# Nanobody mutations against a glutathione S-transferase

The target is a glutathione S-transferase from Pentapetalae.

Target sequence: MAESSELIKLIGAWASPYVMRARIALNLKSLDYEFLQETFGSKSQLLLQSNPVYKKIPVLIHNDKPICESLIIVEYIDEVWSSGPPILPSLPYDRAIARFWAAYLDDKWFPNLRMLRAAAGEARNEATRQLAEGLLLLEDAFVKCSKGKALFGGDEIGYLDIAFGSFLGWLRATEKMNEVKLLDEAKTPGLAKWAESFSSHAAVKGLIPDTDKLIEFAKMIAAKMRS

Starting nanobody, numbered sequentially like the target: QVQLAESGGGLVQAGGSLRLSCAASGRPIFDYELGWFRQAPGKERDFVAGISGLISKTYYADSVKGRFTITRDNYKNTLYLQMDSLKPEDTAVYYCKGLDVEDGDDSGDDVWGQGTLVTVSS

Co-folded model of the target and the binder:
């Protein structure tokens, strides 16, 4: 009943996997929103006022009230628009499992993707091993969570699909830039099929950054260091 | 937020070598684009060398290419600058710089160290 009077804004940037999480959640709920694109190197006054603690995107502004942190935003959207398609599983145990894997991805897995790009020698090799082992664990989680369906959420995109799928753009860019294969159909066939299904979903389509565009963005950022 | 602290500066004769260190605290250095700058007396800060975590590449100013090597140790959270074949014109205060780029989800503010003096005698 509040749907027609709601004002929704999202402060973000096209290259951010965390911003993508919020956009997917809004799309799943069929919500119209204003996307406020931040300019790299120049944080807007609205961002600084809306998230003074971390000063980071994404920030969801709902009826002039800011909500910060990507997965907190996803849960907020799921709770406020609860009559739409559910994002979190209904059973408490299934919700706990989805949250566990999301935390693993953010705290353990994705930092190793950054380390792989940043390190050399044994540190790089260790990051590569940790990523590969994590994908094997996530393959097992996919089999269990999907229950034979295309997505972690089953027939529809759920919480864990959003948490993991948001990293696909940078995963693909990292593979190309570093000439490594991480998402390997031979080792993780479920995740390989999942990545295709997730990427083609209506709520996701157009949100995963183009691989070459991300690489050029990364080069532009590196060039800014020299000024 | 990260804090950067340089060390390893000093007096060295021309042709000699020094290694500068930039210890980071607060956040992992792989979240940042990192670089070394230098400021000779009466001049502006000039770029010396940079290392990108986003694209796994190093960059050097033409004046130091082949003589200086930038590296980082993500385990020790430290950036290094190995300076070989030093010349008197390399005399400057050397600064470590970080630019926060956490996979495009943040517009980076510059973070600077306090500097370490390198003097190259002729």
């Amino acid at each position: 009943m509040a749907e027609s009077s709601e004002l929704i804004k999202l402060i973000g940037a096209w290259a951010s996997p965390y911003v993508m999480r919020a956009r997917i959640a809004l799309n799943l709920k069929s919500l119209d929103y204003e996307f406020l694109q931040e300019t790299f190197g120049s944080k807007s006054q609205l961002l600084l006022q809306s998230n003074p603690v971390y000063k980071k995107i994404p920030v969801l502004i709902h009826n002039d009230k800011p909500i910060c942190e990507s997965l907190i935003i996803v849960e907020y959207i799921d709770e406020v628009w609860s009559s739409g398609p559910p994002i979190l599983p209904s059973l408490p145990y299934d919700r706990a499992i989805a949250r566990f894997w999301a935390a693993y991805l953010d705290d353990k897995w994705f930092p190793n993707l950054r380390m792989l790009r940043a390190a050399a020698g044994e540190a790089r090799n260790e990051a590569t091993r940790q990523l590969a082992e994590g994908l094997l664990l996530l393959e097992d989680a996919f089999v269990k969570c999907s229950k034979g369906k295309a997505l972690f959420g089953g027939d529809e995109i759920g919480y864990l699909d959003i948490a993991f799928g948001s990293f696909l753009g940078w995963l693909r860019a990292t593979e190309k830039m570093n000439e490594v294969k991480l998402l390997d159909e031979a080792k993780t066939p479920g995740l390989a099929k999942w990545a295709e299904s997730f990427s083609s979903h209506a709520a996701v389509k157009g949100l995963i950054p183009d691989t070459d565009k991300l690489i050029e963005f990364a080069k532009m950022i590196a060039a800014k260091m020299r000024s | 937020q990260v804090q950067l602290a340089e060390s390893g500066g000093g007096l060295v004769q021309a042709g000699g070598s020094l290694r500068l260190s930039c210890a980071a605290s607060g956040r992992p250095i792989f979240d940042y684009e990192l670089g070394w700058f230098r400021q000779a007396p009466g001049k502006e800060r000039d770029f010396v060398a940079g290392i990108s975590g986003l694209i796994s590449k190093t960059y050097y100013a033409d004046s130091v290419k082949g003589r200086f090597t930038i590296t980082r140790d993500n385990y020790k959270n430290t950036l290094y600058l190995q300076m070989d074949s030093l010349k008197p014109e390399d005399t400057a205060v050397y600064y470590c710089k970080g630019l926060d780029v956490e996979d495009g989800d943040d517009s980076g503010d510059d973070v600077w160290g306090q500097g370490t003096l390198v003097t190259v005698s002729s």

All structures and judgments of binding here come from computation, and none from experiment.

## S to Y at position 52, L to H at 54, K to S at 97

In the binder's CDR2, S52 grazes the target's R117 and A222, while L54 rests against W170, A218 and I221. K97 in CDR3 meets target M225. The variant ranks far lower and yields no reliable pose. Crowding or lost nonpolar contact could be responsible, but the mutations cannot be judged separately.

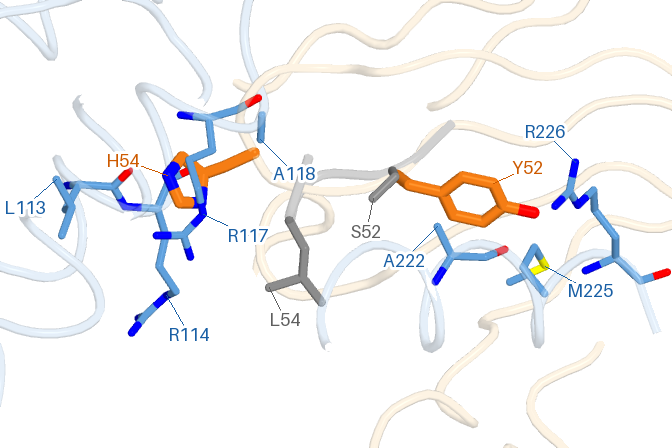
Mutations at 52 and 54 overlaid on the earlier pose near target R117 and A222, with old side chains gray, new ones orange and target residues blue. Throughout, dashed lines are the polar contacts of just the one model drawn; the description keeps to bonds found in a majority of the models.

## S to P at position 56

S56 in CDR2 forms hydrogen bonds with target N178 and the backbone of R117. Replacing it is expected to enhance affinity, and the variant becomes the working design. Proline gives up those bonds and only skims R117, M177 and N178, while binder E102 gains a salt bridge to target R114. A stiffer loop may outweigh the lost bonds.

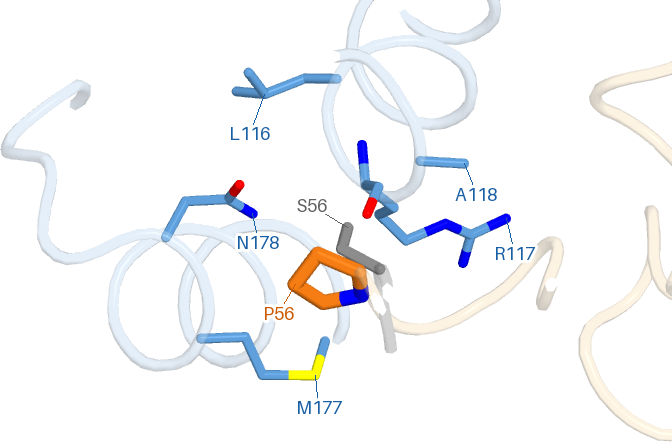
S to P at position 56, beside target R117, M177 and N178.

## G to A at position 53, L to I at 99, G to R at 104

G53 in CDR2 lies loosely by target R114, R117 and A118. In CDR3, L99 contacts M225, and G104 brushes A15, W170 and F217. This variant is superior by the score, so all three mutations carry forward. A53 remains peripheral, I99 adds F40 and K224, and R104 meets Y18 and forms a salt bridge with E69, despite nearing the positive K56. The added CDR3 contacts plausibly help, though no mutation is isolated.

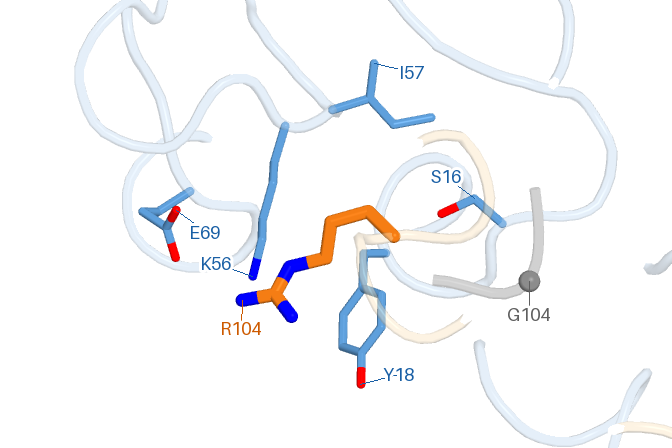
G to R at position 104 near target Y18, K56 and E69, with the old binder overlaid on the new pose.

## D to E at position 105

D105 in CDR3 has no stable target partner in the working design. The variant ranks about level and is not retained. The longer glutamate forms a salt bridge with target K43, perhaps worth little because water competes for both charges.

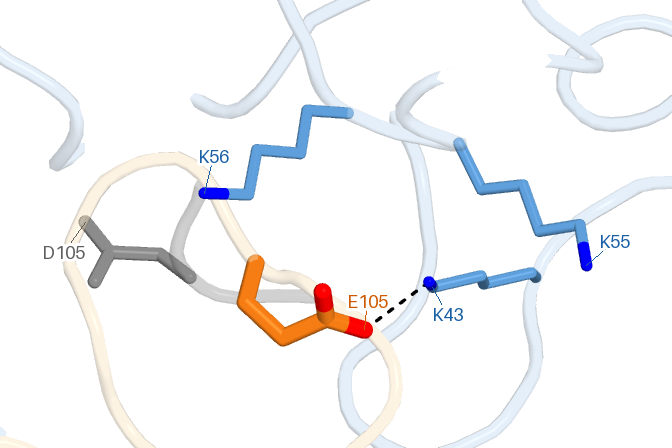
D to E at position 105 near target K43, with the old binder overlaid on the new pose.

## L to R at position 34, Y to E at 59, D to Q at 103

L34 in CDR1 scarcely reaches target M225, Y59 in CDR2 lies against A222 and R226, and D103 in CDR3 lacks a consistent contact. Together the mutations are expected to reduce affinity greatly. E59 pairs with R226 and Q103 meets Y18 and F110, but binder K97 loses M225. Position 34 usually faces the nanobody core, where arginine could disturb the fold.

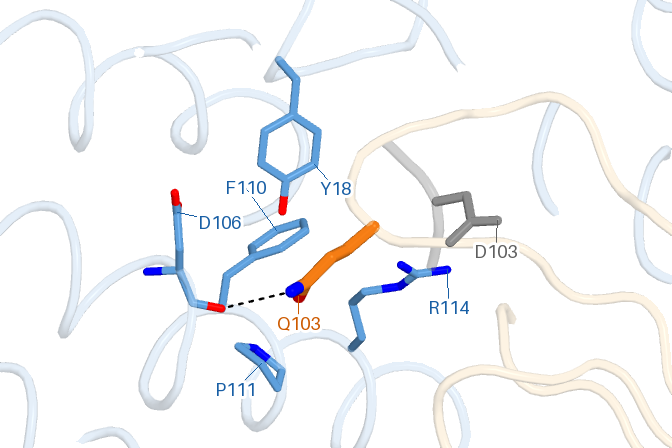
D to Q at position 103 near target Y18 and F110, with the old binder overlaid on the new pose.

## D to S at position 31, G to S at 35, Y to L at 59

In CDR1, D31 forms a salt bridge with target R114 and G35 grazes M225; Y59 covers A222 and R226. The result is inferior by the score. S31 keeps only a hydrogen bond to R114, S35 remains marginal, and L59 shifts to M225, which binder F37 and K97 release. Either the lost charge pair or this rearrangement may be costly.

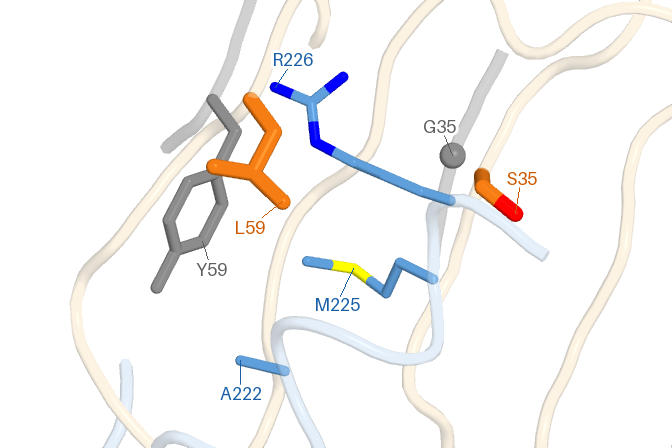
Mutations at 35 and 59, beside target A222, M225 and R226.

## G to L at position 35, Y to F at 59, D to P at 106

Binder G35 and Y59 face the target helix bearing M225 and R226. D106 in CDR3 touches I57 but sits near the similarly charged E38. The combination ranks lower. L35 reaches R226, F59 preserves the tyrosine's contacts, and P106 meets E38, K43 and L47, with a backbone hydrogen bond to G41. Binder F37, F47 and K97 all lose M225, possibly displaced by the added bulk at 35.

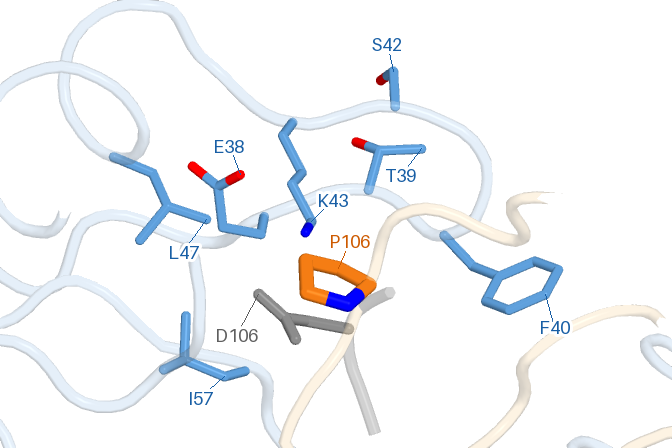
D to P at position 106, among target E38, K43, L47 and I57.

## S to T at position 107

S107 in CDR3 touches target K43 and shares a backbone hydrogen bond with G41. Predicted affinity is essentially unchanged, and serine stays. Threonine makes the same contacts, so its extra methyl group apparently adds little.

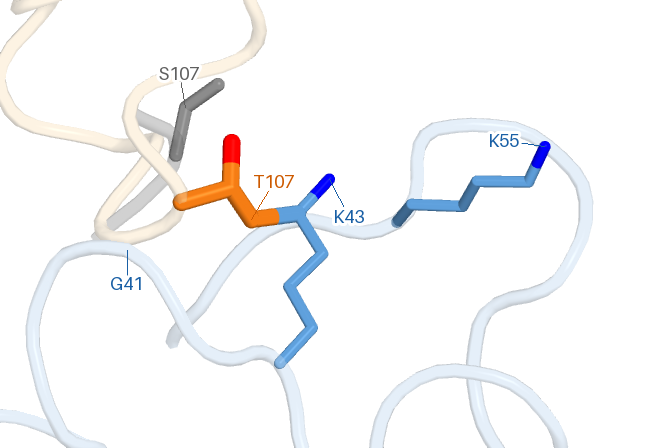
S to T at position 107, beside target G41 and K43.

## G to Q at position 108

G108 in CDR3 makes glancing contact with target F40 and G41. By the score, the variant is inferior. Glutamine only brushes G41 and finds no new partner; the loop may depend on glycine's backbone freedom.

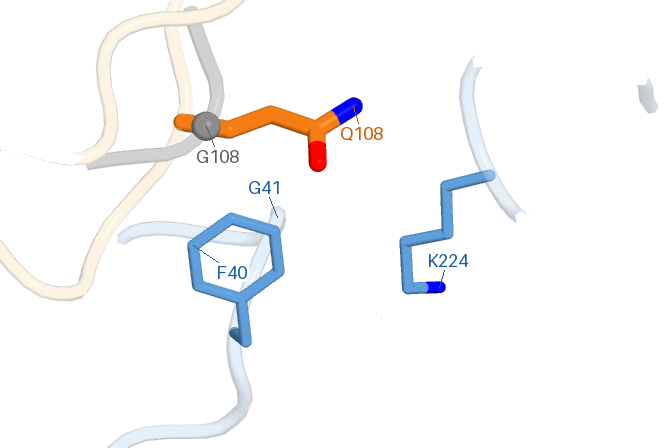
G to Q at position 108, near target F40 and G41.

## K to M at position 97

Binder K97 rests against target M225. The mutation is expected to reduce affinity. Methionine keeps that contact and would seem a natural nonpolar partner, so the contacts do not explain the loss.

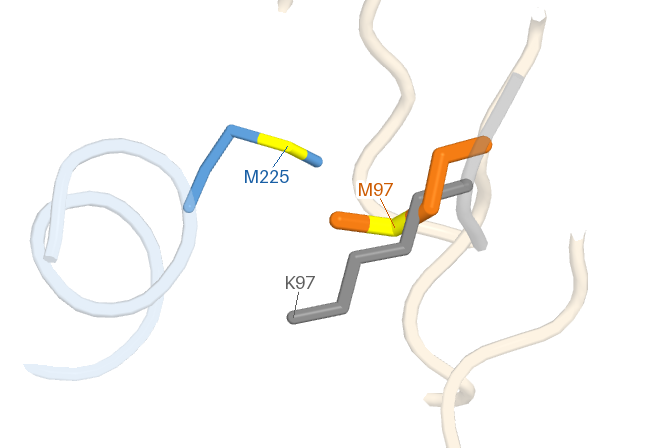
K to M at position 97, beside target M225.

## I to E at position 99

Binder I99 nestles among target F40, K224 and M225. With glutamate there, the design ranks lower. Only the M225 contact survives, and no salt bridge forms with K224. The site probably favors a hydrocarbon side chain, which can also lie along lysine's nonpolar stem.

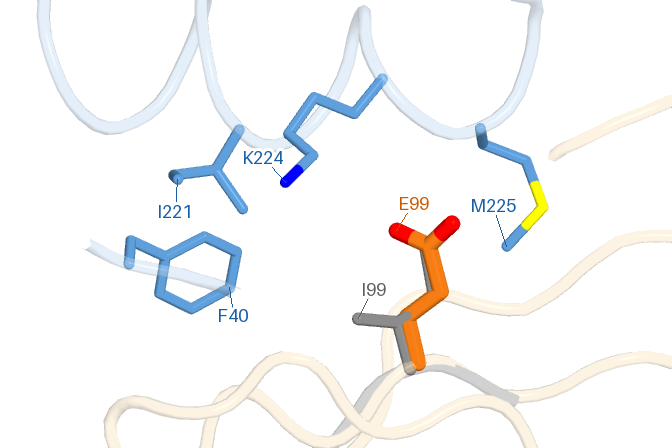
I to E at position 99, near target F40, K224 and M225.

## E to W at position 33, L to N at 34, I to F at 55

In CDR1, E33 contacts target A222 and L34 just reaches M225. I55 in CDR2 fits among M177, A218, K219 and A222. The variant is far inferior by the score, with no dependable pose. The aromatic rings may be too large, or asparagine may weaken the nanobody core; these causes cannot be separated.

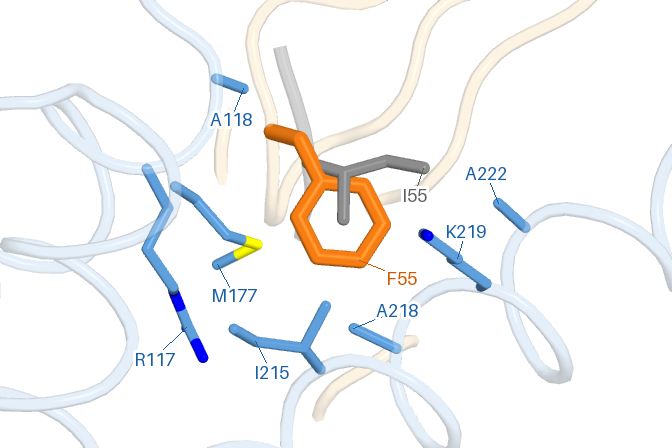
I to F at position 55, overlaid on the earlier pose near target M177, A218, K219 and A222.

## D to P at position 106

Binder D106, against target I57 and near the negative E38, now changes alone. This variant ranks higher and becomes the working design. P106 again contacts E38, K43 and L47 and bonds to the G41 backbone, although binder S107 loses its bond to G41 and I99 leaves F40. Relief of charge repulsion and a firmer loop probably contribute. The earlier loss with this proline therefore points to the accompanying mutations at 35 and 59.

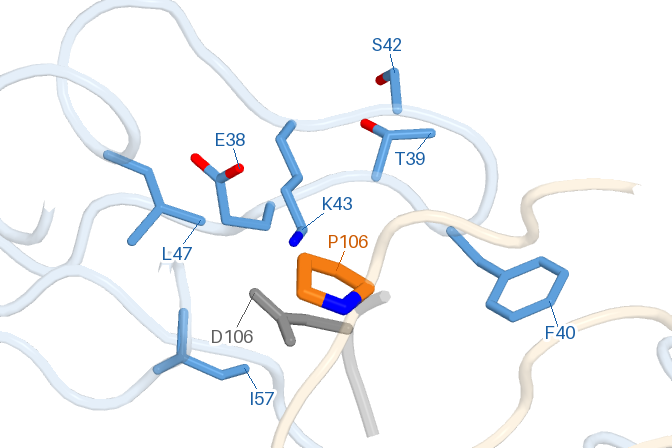
D to P at position 106, with target E38, K43, L47 and I57.

## Y to W at position 59

Binder Y59 now leans on target R226. Tryptophan leaves the score about even and is not carried forward. It touches both A222 and R226, suggesting that there is room for a larger ring but little reward.

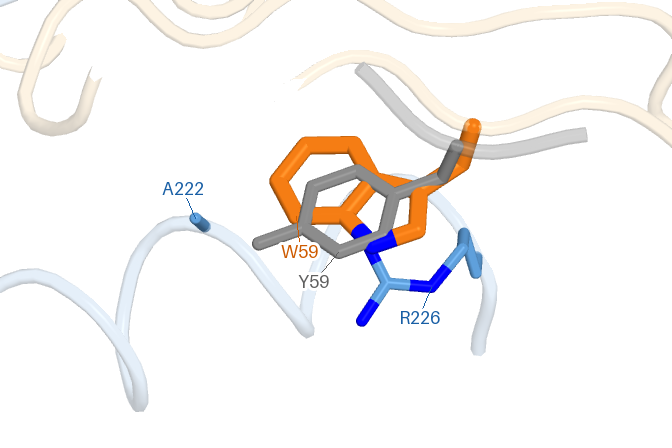
Y to W at position 59, beside target A222 and R226.

## F to I at position 30, R to G at 104, P to V at 106

F30 in CDR1 contacts target R114 and M115. R104 lies against Y18 and K56 and bonds to the I57 backbone, while P106 meets E38, G41, K43 and L47. These mutations together are expected to reduce affinity. I30 keeps the same partners, and V106 retains E38 and G41 while exchanging K43 and L47 for T39, F40 and I57. G104 makes only faint contacts, and binder D103 loses S16 and Y18. A loosened CDR3 is a plausible cause, though no single mutation can be blamed.

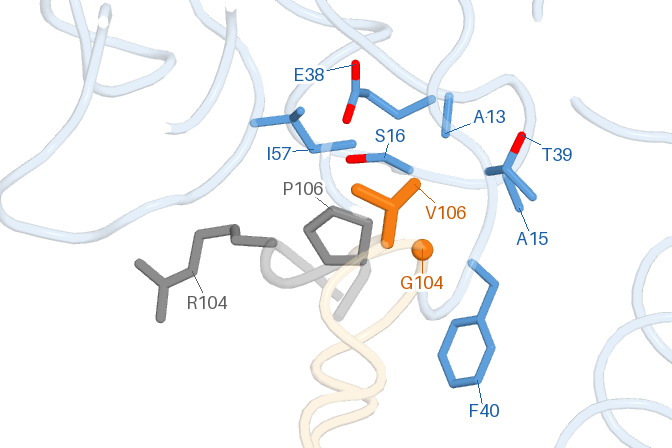
Mutations at 104 and 106, near target S16, E38, F40 and I57.

## V to D at position 101

V101 in CDR3 sits against target F40 and I221. The aspartate variant ranks lower. It retains both contacts and adds a salt bridge to R114, which probably fails to repay the cost of stripping water from a charge beside nonpolar residues.

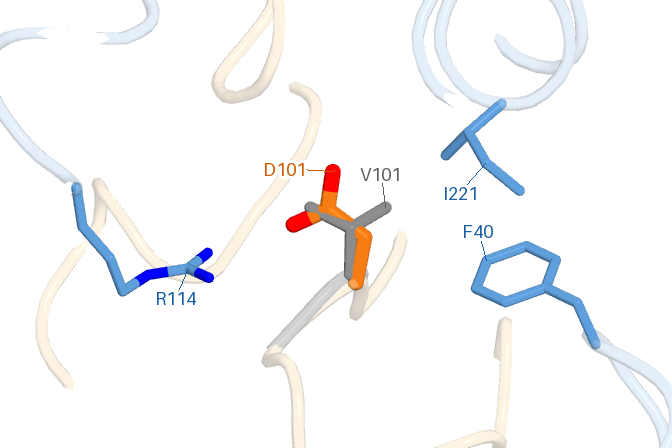
V to D at position 101, among target F40, R114 and I221.

## E to Q at position 102

E102 in CDR3 forms salt bridges with target K56 and R114. Its neutral counterpart is inferior by the score. Glutamine keeps only a hydrogen bond to K56, and since the two side chains are similar in size, the negative charge likely matters.

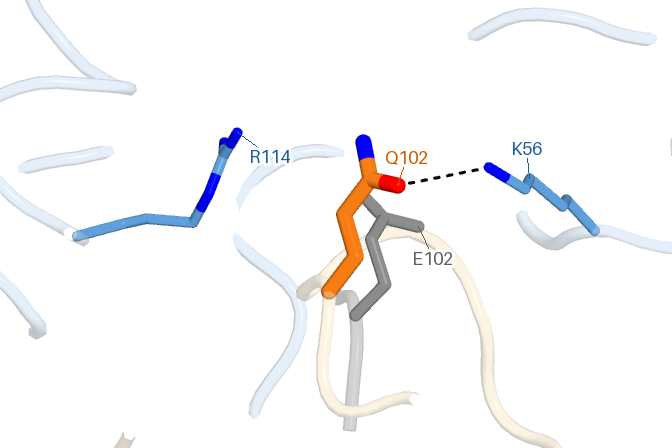
E to Q at position 102, between target K56 and R114.

## The final design and the target's preferences

The best design carries A53, P56, I99, R104 and P106. It ranks far higher than the start, and its interface is predicted with confidence.

Final sequence: QVQLAESGGGLVQAGGSLRLSCAASGRPIFDYELGWFRQAPGKERDFVAGISALIPKTYYADSVKGRFTITRDNYKNTLYLQMDSLKPEDTAVYYCKGIDVEDRDPSGDDVWGQGTLVTVSS

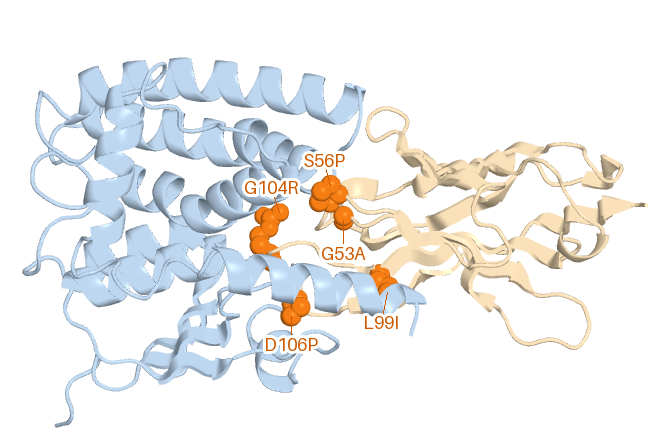
The final complex, with the target pale blue, the binder pale orange and side chains that differ from the start as orange spheres.

The predictions favor nonpolar coverage of the target helix from A218 to R226. Binder L54, I55 and V101 supply aliphatic side chains there, Y59 offers an aromatic ring to R226, and F37, F47, K97 and I99 surround M225. Nearby, binder F30 covers target R114 and M115.

The target's positive R114, K56 and R117 are matched by acidic binder residues at 31, 102 and 103, with the clearest evidence at 102. Proline is favored at 56 and 106, and glycine over glutamine at 108. R104 contacts target Y18 and I57, although its contribution is never tested alone.

The predictions argue against acidic residues at 99 and 101, aspartate at 106 near target E38, and methionine at 97. Polar residues at 34 and added bulk at 33, 35, 52 or 55 are suspect, but only from combined mutations. A new salt bridge alone does not ensure better predicted affinity.